# Changing a minibinder against an archaeal HIT family protein

Target, an archaeal HIT family protein: MADCIFCKIIKEEIPCAKVYENDEVLAFLDISPVNKGHVLVLPKKHFENIENLPDEILCEIARTIKKLSKAALKAVGADSFNLGLNNGKNAGQLVQHVHFHIMPRFENDGYKLWIGKKYTEGEMEKIAKSIKKNL

Starting binder: GKLSDKEKVEIMEKIAERYLGKNAQLRSLLRQLIEKGRKKYKAFKKSKNSTEEKTRKLVRKYLSNLYDYVNYYLESQSEEKREKFKKEYEKVMQ

Structure prediction before any mutation:
Amino acid sequence: MADCIFCKIIKEEIPCAKVYENDEVLAFLDISPVNKGHVLVLPKKHFENIENLPDEILCEIARTIKKLSKAALKAVGADSFNLGLNNGKNAGQLVQHVHFHIMPRFENDGYKLWIGKKYTEGEMEKIAKSIKKNL
Amino acid sequence: GKLSDKEKVEIMEKIAERYLGKNAQLRSLLRQLIEKGRKKYKAFKKSKNSTEEKTRKLVRKYLSNLYDYVNYYLESQSEEKREKFKKEYEKVMQ
């Protein structure tokens, strides 16, 4: 399919620090981790974004994340993690092969959560209605 | 002149090592990539299907993998370094 870096890693053309593999899913350590134990979980077949993932593969990824998050936290002595997906260019997706992040968190690790914004008058209800219509 | 395939490989391997700096784990993974490429090249040259054109394609695939590995790292580190690396790669490959 596409000649992306993750496809090359899946084909073992480029090495990785693999932590889990089955017929549908590969997981390996991020080479520029947020914190130690930062794991990437991705489908072996090339899909660019979450909307392209077949439901059964998405479910297998979710099961894998549940299992791997526990193992990663234990391995690095963390009790917390963020699960992340950068879906699309504006969300910071750098590799166009869908991948989920397990990011262990530590007290005083230097990262901050998103700062929330406020809706204008009537905006929240209007957007909620629009979301329901587009399901 | 233009660089031979051997010269391209040697130059790009040195450039890749420079851009990974002192990151021992990434340099170790880079050496695994290099060693795998050398084994594949040797096996290919011993095969009955080895031709000059197929050899050139094999070398270009290897150089592409080397580029992708380093570029992937640099995308998360420094856009300035990533752009410099890309330009160096393009000069070697022209």

All structures, and all judgments of whether binding rises, falls or holds, are computed rather than measured.

## Leucine 33 to isoleucine, lysine 36 to histidine, tyrosine 73 to glycine

Problem: The binder's Leu33 rests on target Pro15, Lys36 hydrogen-bonds to the backbone of target Glu12, and Tyr73 lies against target Ile31. Is the combined change predicted to be enhancing, neutral or detrimental?

Solution: Strongly detrimental, with no reliable placement on the target. Glycine removes a ring and may loosen the helix, but no single change can be blamed.

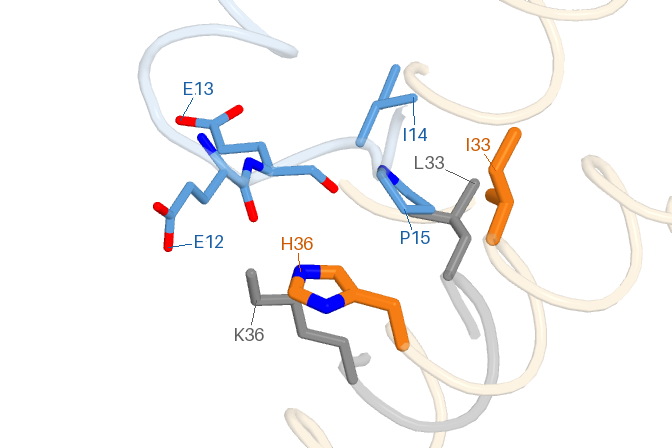
Leucine 33 to isoleucine and lysine 36 to histidine near target Glu12 to Pro15, with old side chains gray, new ones orange and target residues blue. In every panel, a dashed line is a polar contact in that particular model; a bond that most other predictions lack is treated as absent in the text.

## Lysine 36 to isoleucine

Problem: Assume only Lys36, in the binder's second helix, changes, giving up its bond to target Glu12. Is binding predicted to drop?

Solution: No, it's predicted to rise, and this becomes the parent sequence for further changes. Ile36 grazes target Glu12, Glu13 and Pro15, while binder Leu29 gains contact with target Cys16. A compact nonpolar group may suit this edge better than flexible lysine.

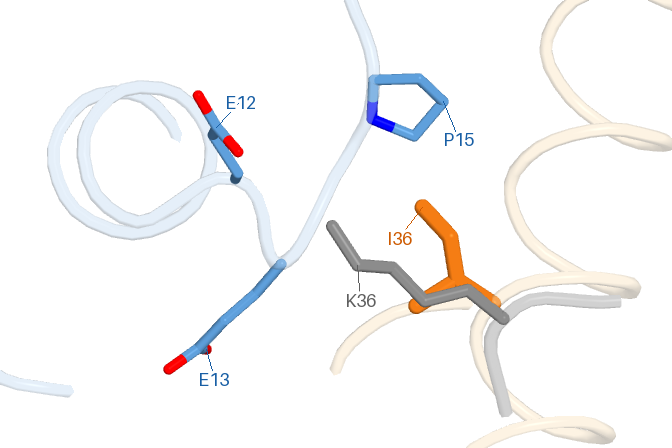
Lysine 36 to isoleucine near target Glu12, Glu13 and Pro15.

## Glutamate 75 to leucine

Problem: Glu75, in the binder's third helix, leans on target Leu94. Does leucine bring stronger predicted binding than the parent sequence has?

Solution: Yes, and the change is kept. Leu75 meets the same residue, probably burying that greasy surface more readily than a carboxylate can.

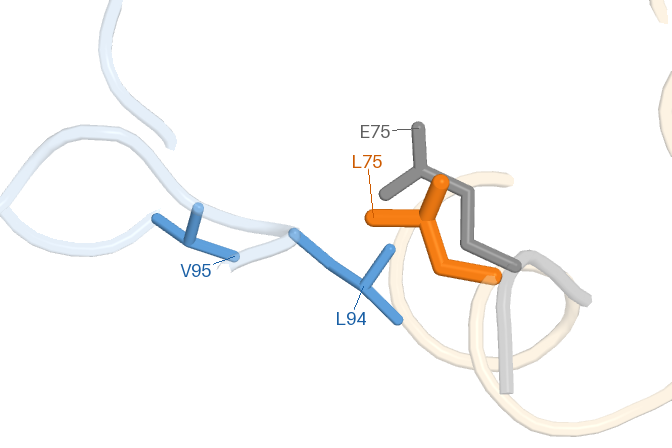
Glutamate 75 to leucine near target Leu94 and Val95.

## Tyrosine 73 to asparagine

Problem: Binder Tyr73 covers target Ile31. Is the asparagine variant predicted to bind worse than the parent sequence?

Solution: Yes, worse. Asn73 still reaches Ile31, but binder Gln77 loses its hydrogen bond to target Ser32. A small amide likely shields isoleucine poorly.

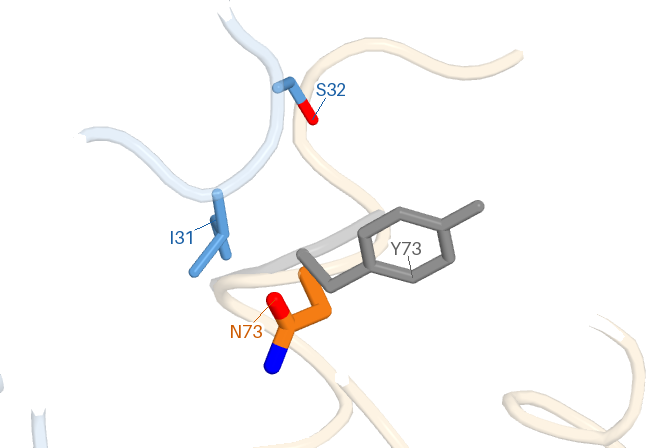
Tyrosine 73 to asparagine near target Ile31 and Ser32.

## Tyrosine 69 to phenylalanine

Problem: Binder Tyr69 sits against target Ile14. How would you classify the predicted effect of removing its hydroxyl?

Solution: Enhancing, so Phe69 joins the parent sequence. The ring still meets Ile14, perhaps now without the cost of drawing a hydroxyl out of water.

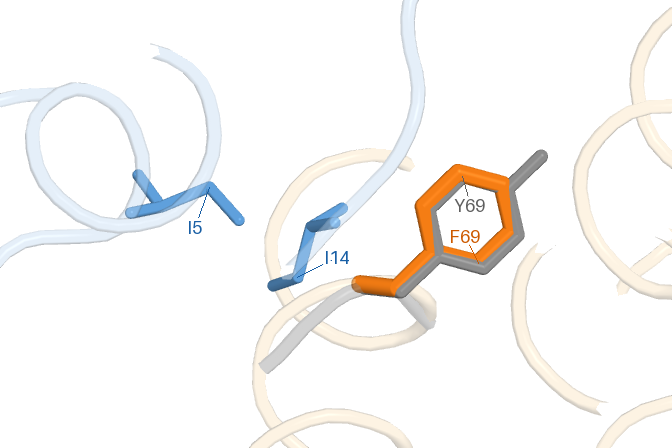
Tyrosine 69 to phenylalanine near target Ile5 and Ile14.

## Leucine 33 to tyrosine, tyrosine 72 to histidine, leucine 75 to glycine

Problem: Binder Leu33 touches target Ile14 and Pro15, Tyr72 nestles among target Ile5, Phe6, Ile31 and Val95, and Leu75 meets target Leu94. With all three changed, is binding predicted to drop?

Solution: Yes, sharply. Tyr33 loses Ile14, His72 loses Phe6 and Val95, and Gly75 hardly reaches Leu94. Binder Gln32 and Ser64 also let go of target Pro15 and Lys8, respectively. Thinner nonpolar packing is a plausible cause, though the changes cannot be separated.

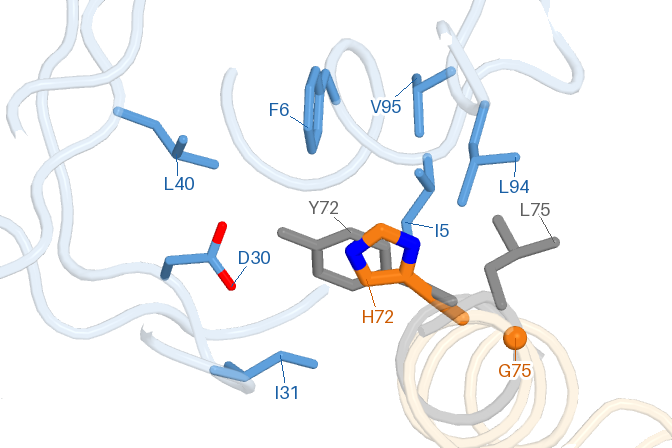
Tyrosine 72 to histidine and leucine 75 to glycine near target Ile5, Phe6, Ile31, Leu94 and Val95.

## Asparagine 65 to glutamate

Problem: Asn65, in the binder's third helix, hydrogen-bonds to target Lys8 and nestles against it and Ile14. Does glutamate strengthen predicted binding?

Solution: No, it weakens greatly. Glu65 keeps Ile14 but lies near the like-charged target Glu13, and both it and binder Ser64 lack their former bonds to Lys8. Repulsion and lost hydrogen bonding may both contribute.

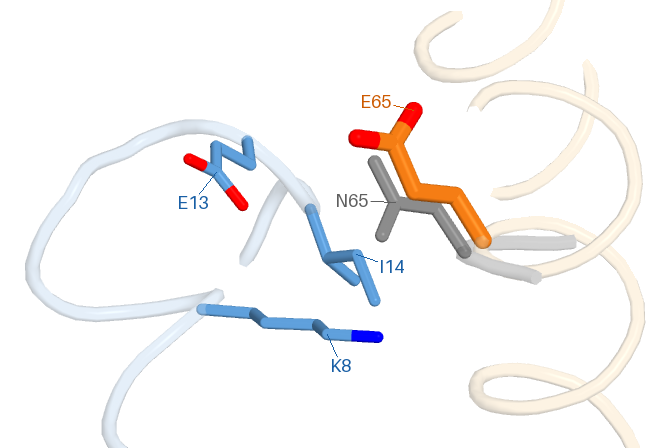
Asparagine 65 to glutamate near target Lys8, Glu13 and Ile14.

## Asparagine 65 to lysine

Problem: Now a positive charge replaces Asn65, the partner of target Lys8 and Ile14. Is this variant predicted to be worse than the parent sequence?

Solution: Yes, far worse. Lys65 merely rests on target Glu13, binder Lys61 loses its salt bridge to that residue, and the hydrogen bonds to Lys8 vanish again. Since either charge is costly, the site probably needs a short, neutral hydrogen-bonding group.

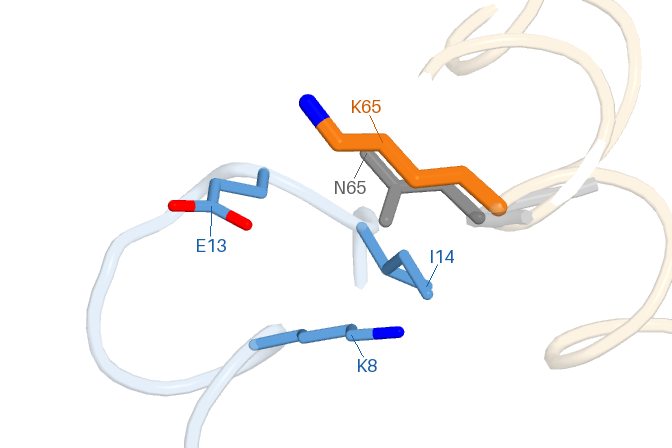
Asparagine 65 to lysine near target Lys8, Glu13 and Ile14.

## Glutamine 32 to glutamate

Problem: Gln32, in the binder's second helix, touches target Pro15. Is glutamate predicted to be enhancing, neutral or detrimental?

Solution: Neutral, and Gln32 stays. Glu32 makes the same contact, which likely depends on shape more than charge.

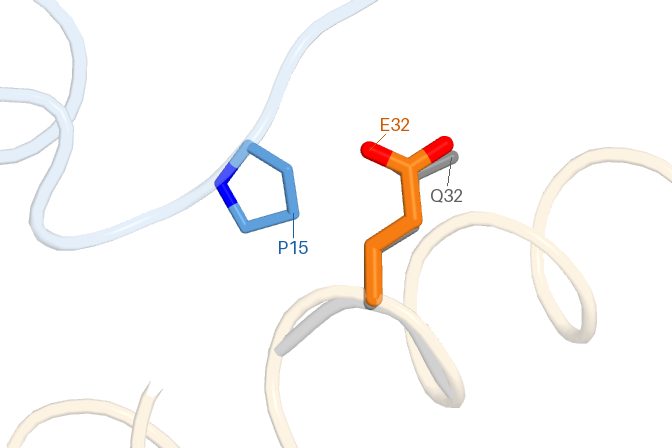
Glutamine 32 to glutamate beside target Pro15.

## Leucine 29 to arginine

Problem: Binder Leu29 lies on the target loop at Pro15 and Cys16. Assume arginine replaces it. Is binding predicted to drop?

Solution: Yes, steeply. Arg29 leaves Pro15 for target Cys16 and Ala17, finding no salt bridge. This nonpolar patch seems to offer nothing to offset burying a charge.

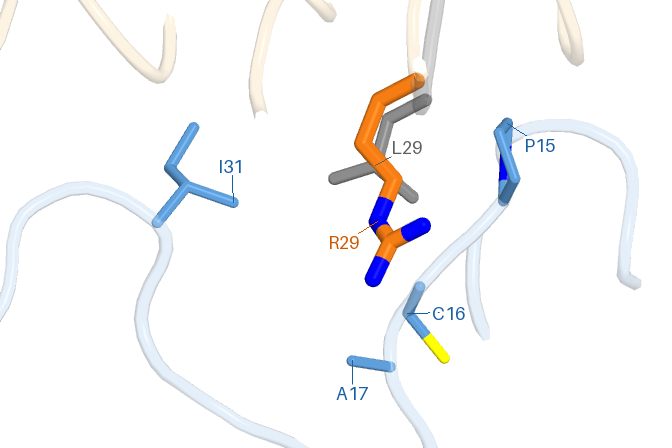
Leucine 29 to arginine near target Pro15, Cys16, Ala17 and Ile31.

## Glutamine 25 to serine, leucine 26 to alanine, aspartate 68 to serine

Problem: Binder Gln25 has no lasting target contact, Leu26 touches target Ile31, and Asp68 forms a salt bridge with target Lys8. Do these changes strengthen predicted binding?

Solution: Yes, and all three are carried forward. Ser25 stays clear, Ala26 still meets Ile31, and Ser68 hydrogen-bonds to Lys8. Binder Leu29 and Phe69 now also reach Ile31, while Asn65 stops packing against Lys8 and Lys61 no longer lies near that like charge. Smaller side chains may let the helices settle around Ile31, but the credit belongs to the set.

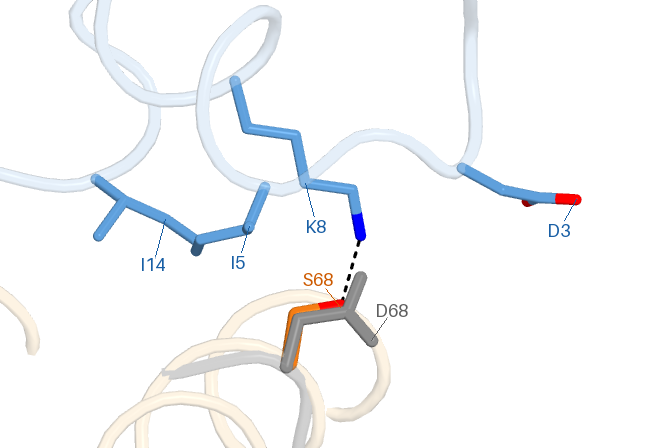
Aspartate 68 to serine near target Asp3, Ile5, Lys8 and Ile14.

## Serine 76 to arginine

Problem: Ser76, in the binder's third helix, hydrogen-bonds to target Ser32. Is the arginine variant predicted to bind worse?

Solution: No, they're comparable, and Ser76 stays. Arg76 forms a salt bridge with target Asp30, rests on Ser32 and bonds to its backbone. Immobilizing a long side chain and stripping away its water may cancel those gains.

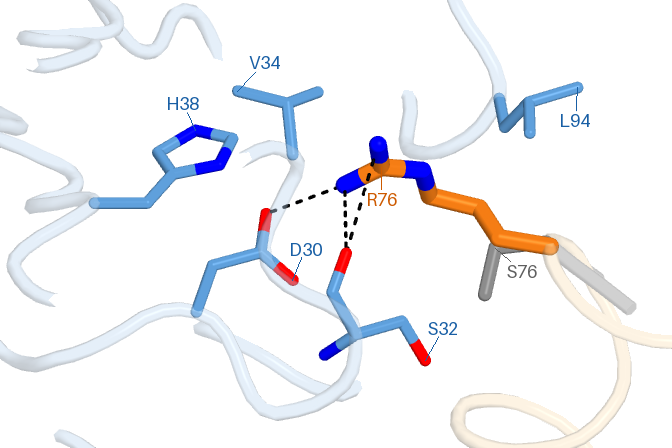
Serine 76 to arginine near target Asp30, Ser32 and Leu94.

## Asparagine 49 to aspartate, serine 76 to arginine, glutamine 77 to lysine

Problem: Binder Asn49 sits in a loop with no steady target partner, while Ser76 and Gln77 hydrogen-bond to target Ser32. How would you classify the predicted effect?

Solution: Neutral, leaving the parent sequence unchanged. Asp49 remains unengaged, Arg76 pairs with target Asp30 and rests on Ser32, and Lys77 only brushes Ser32. The salt bridge may simply offset the lost hydrogen bonds.

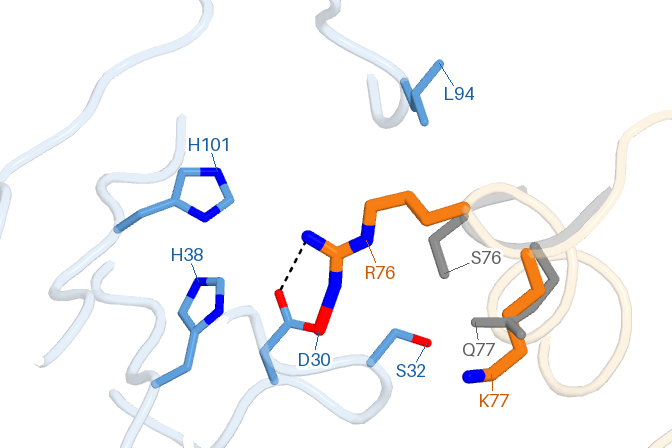
Serine 76 to arginine and glutamine 77 to lysine near target Asp30 and Ser32.

## Glutamine 77 to lysine

Problem: Assume only binder Gln77, bonded to target Ser32, changes. Is binding predicted to drop?

Solution: No, it's predicted to stay level, and Gln77 is retained. Lys77 also hydrogen-bonds to Ser32, apparently an even trade.

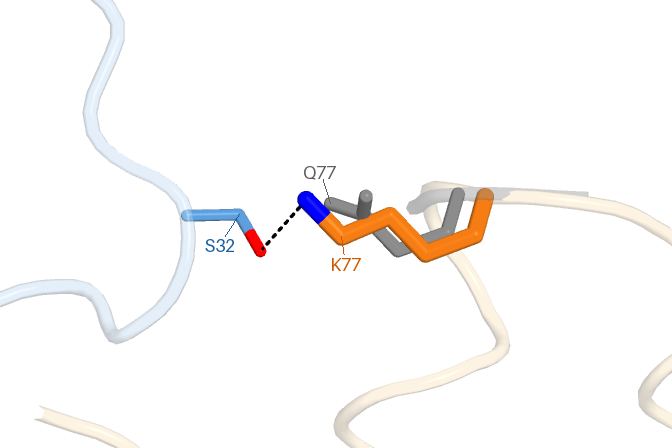
Glutamine 77 to lysine beside target Ser32.

## Glutamine 77 to phenylalanine

Problem: Phenylalanine cannot reproduce the hydrogen bond from binder Gln77 to target Ser32. Does its nonpolar ring bring stronger predicted binding?

Solution: No; it matches the parent sequence, which stands. Phe77 finds no consistent target contact, suggesting that the original bond adds little.

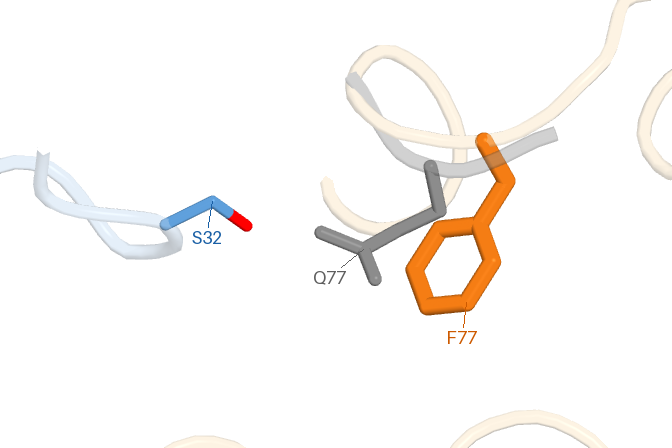
Glutamine 77 to phenylalanine beside target Ser32.

## Serine 76 to alanine

Problem: Alanine removes the hydroxyl linking binder Ser76 to target Ser32. Is this variant predicted to be worse?

Solution: No, it's comparable, and is not adopted. Ala76 only skims Ser32, so this bond also appears dispensable.

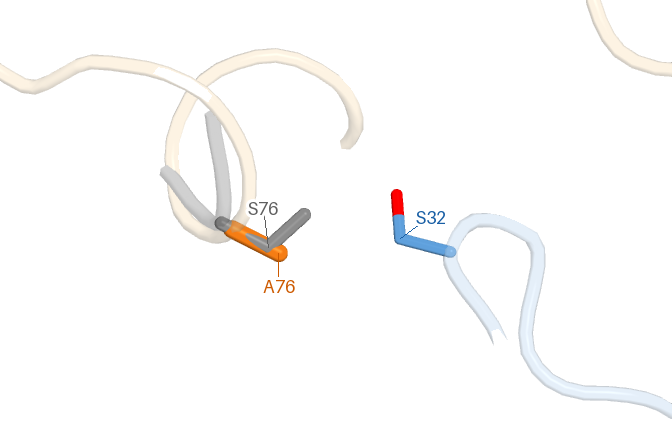
Serine 76 to alanine beside target Ser32.

## Lysine 54 to asparagine, serine 76 to arginine, glutamine 77 to lysine

Problem: Lys54, in the binder's third helix, has no regular target contact; Ser76 and Gln77 bond to target Ser32. Is the predicted effect enhancing, neutral or detrimental?

Solution: Neutral, so none is kept. Asn54 stays clear and Lys77 grazes Ser32. Arg76 engages target Asp30, Leu94 and the Ser32 backbone, yet contacts at this rim again seem to matter little.

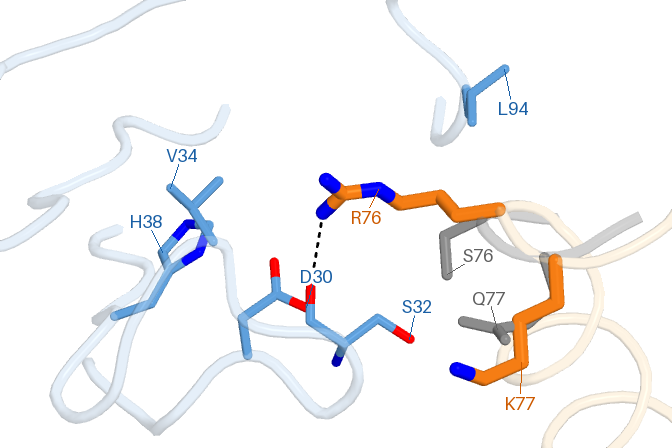
Serine 76 to arginine and glutamine 77 to lysine near target Asp30, Ser32 and Leu94.

## Tyrosine 72 to glutamate

Problem: Binder Tyr72 sits among target Ile5, Phe6, Ile31 and Val95. Assume glutamate replaces it. Is binding predicted to drop?

Solution: Yes, severely, and no dependable bound arrangement emerges. Trading a ring for a charge in this hydrophobic cluster likely removes a central anchor, consistent with the poor showing of the variant containing His72.

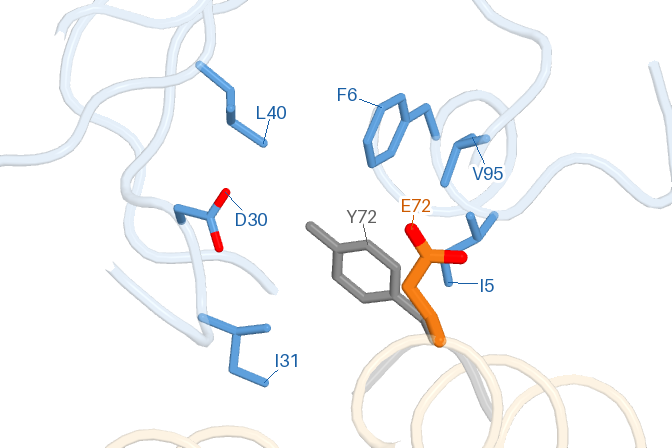
Tyrosine 72 to glutamate, laid onto the parent sequence's pose near target Ile5, Phe6, Ile31 and Val95.

## What this target wants

The best design carries Ser25, Ala26, Ile36, Ser68, Phe69 and Leu75. It has a confidently modelled interface and is predicted to bind far better than the start.

Final binder: GKLSDKEKVEIMEKIAERYLGKNASARSLLRQLIEIGRKKYKAFKKSKNSTEEKTRKLVRKYLSNLYSFVNYYLLSQSEEKREKFKKEYEKVMQ

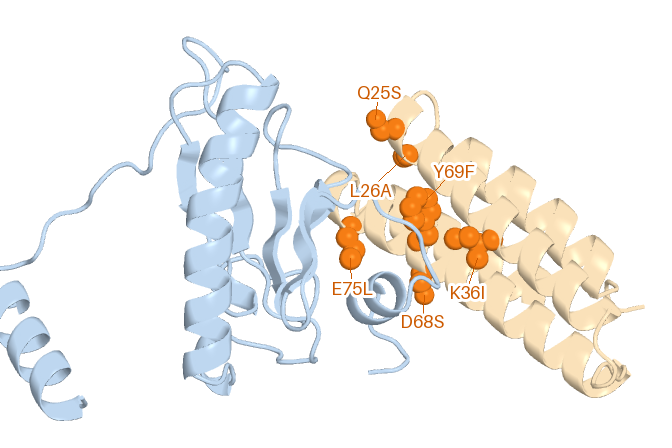
The final complex, with the target pale blue, the binder pale orange and side chains that differ from the start as orange spheres.

The predictions favor a nonpolar core built around binder Tyr72, which spans target Ile5, Phe6, Ile31 and Val95. Binder Phe69 and Tyr73 add rings over the target's isoleucines, Leu75 covers target Leu94, and Leu29, Leu33 and Ile36 line the loop around target Pro15.

Beside this core, they favor short, neutral hydrogen-bonding partners for target Lys8, above all binder Asn65, accompanied by Ser64 and Ser68. Binder Lys61 supplies a salt bridge to target Glu13. Small residues at binder positions 25, 26 and 68 are supported only as a group, while positions 32, 76 and 77 tolerate every change tried.

The predictions argue against arginine at binder position 29, either charge at 65, and small or charged polar replacements for the rings at 72 and 73.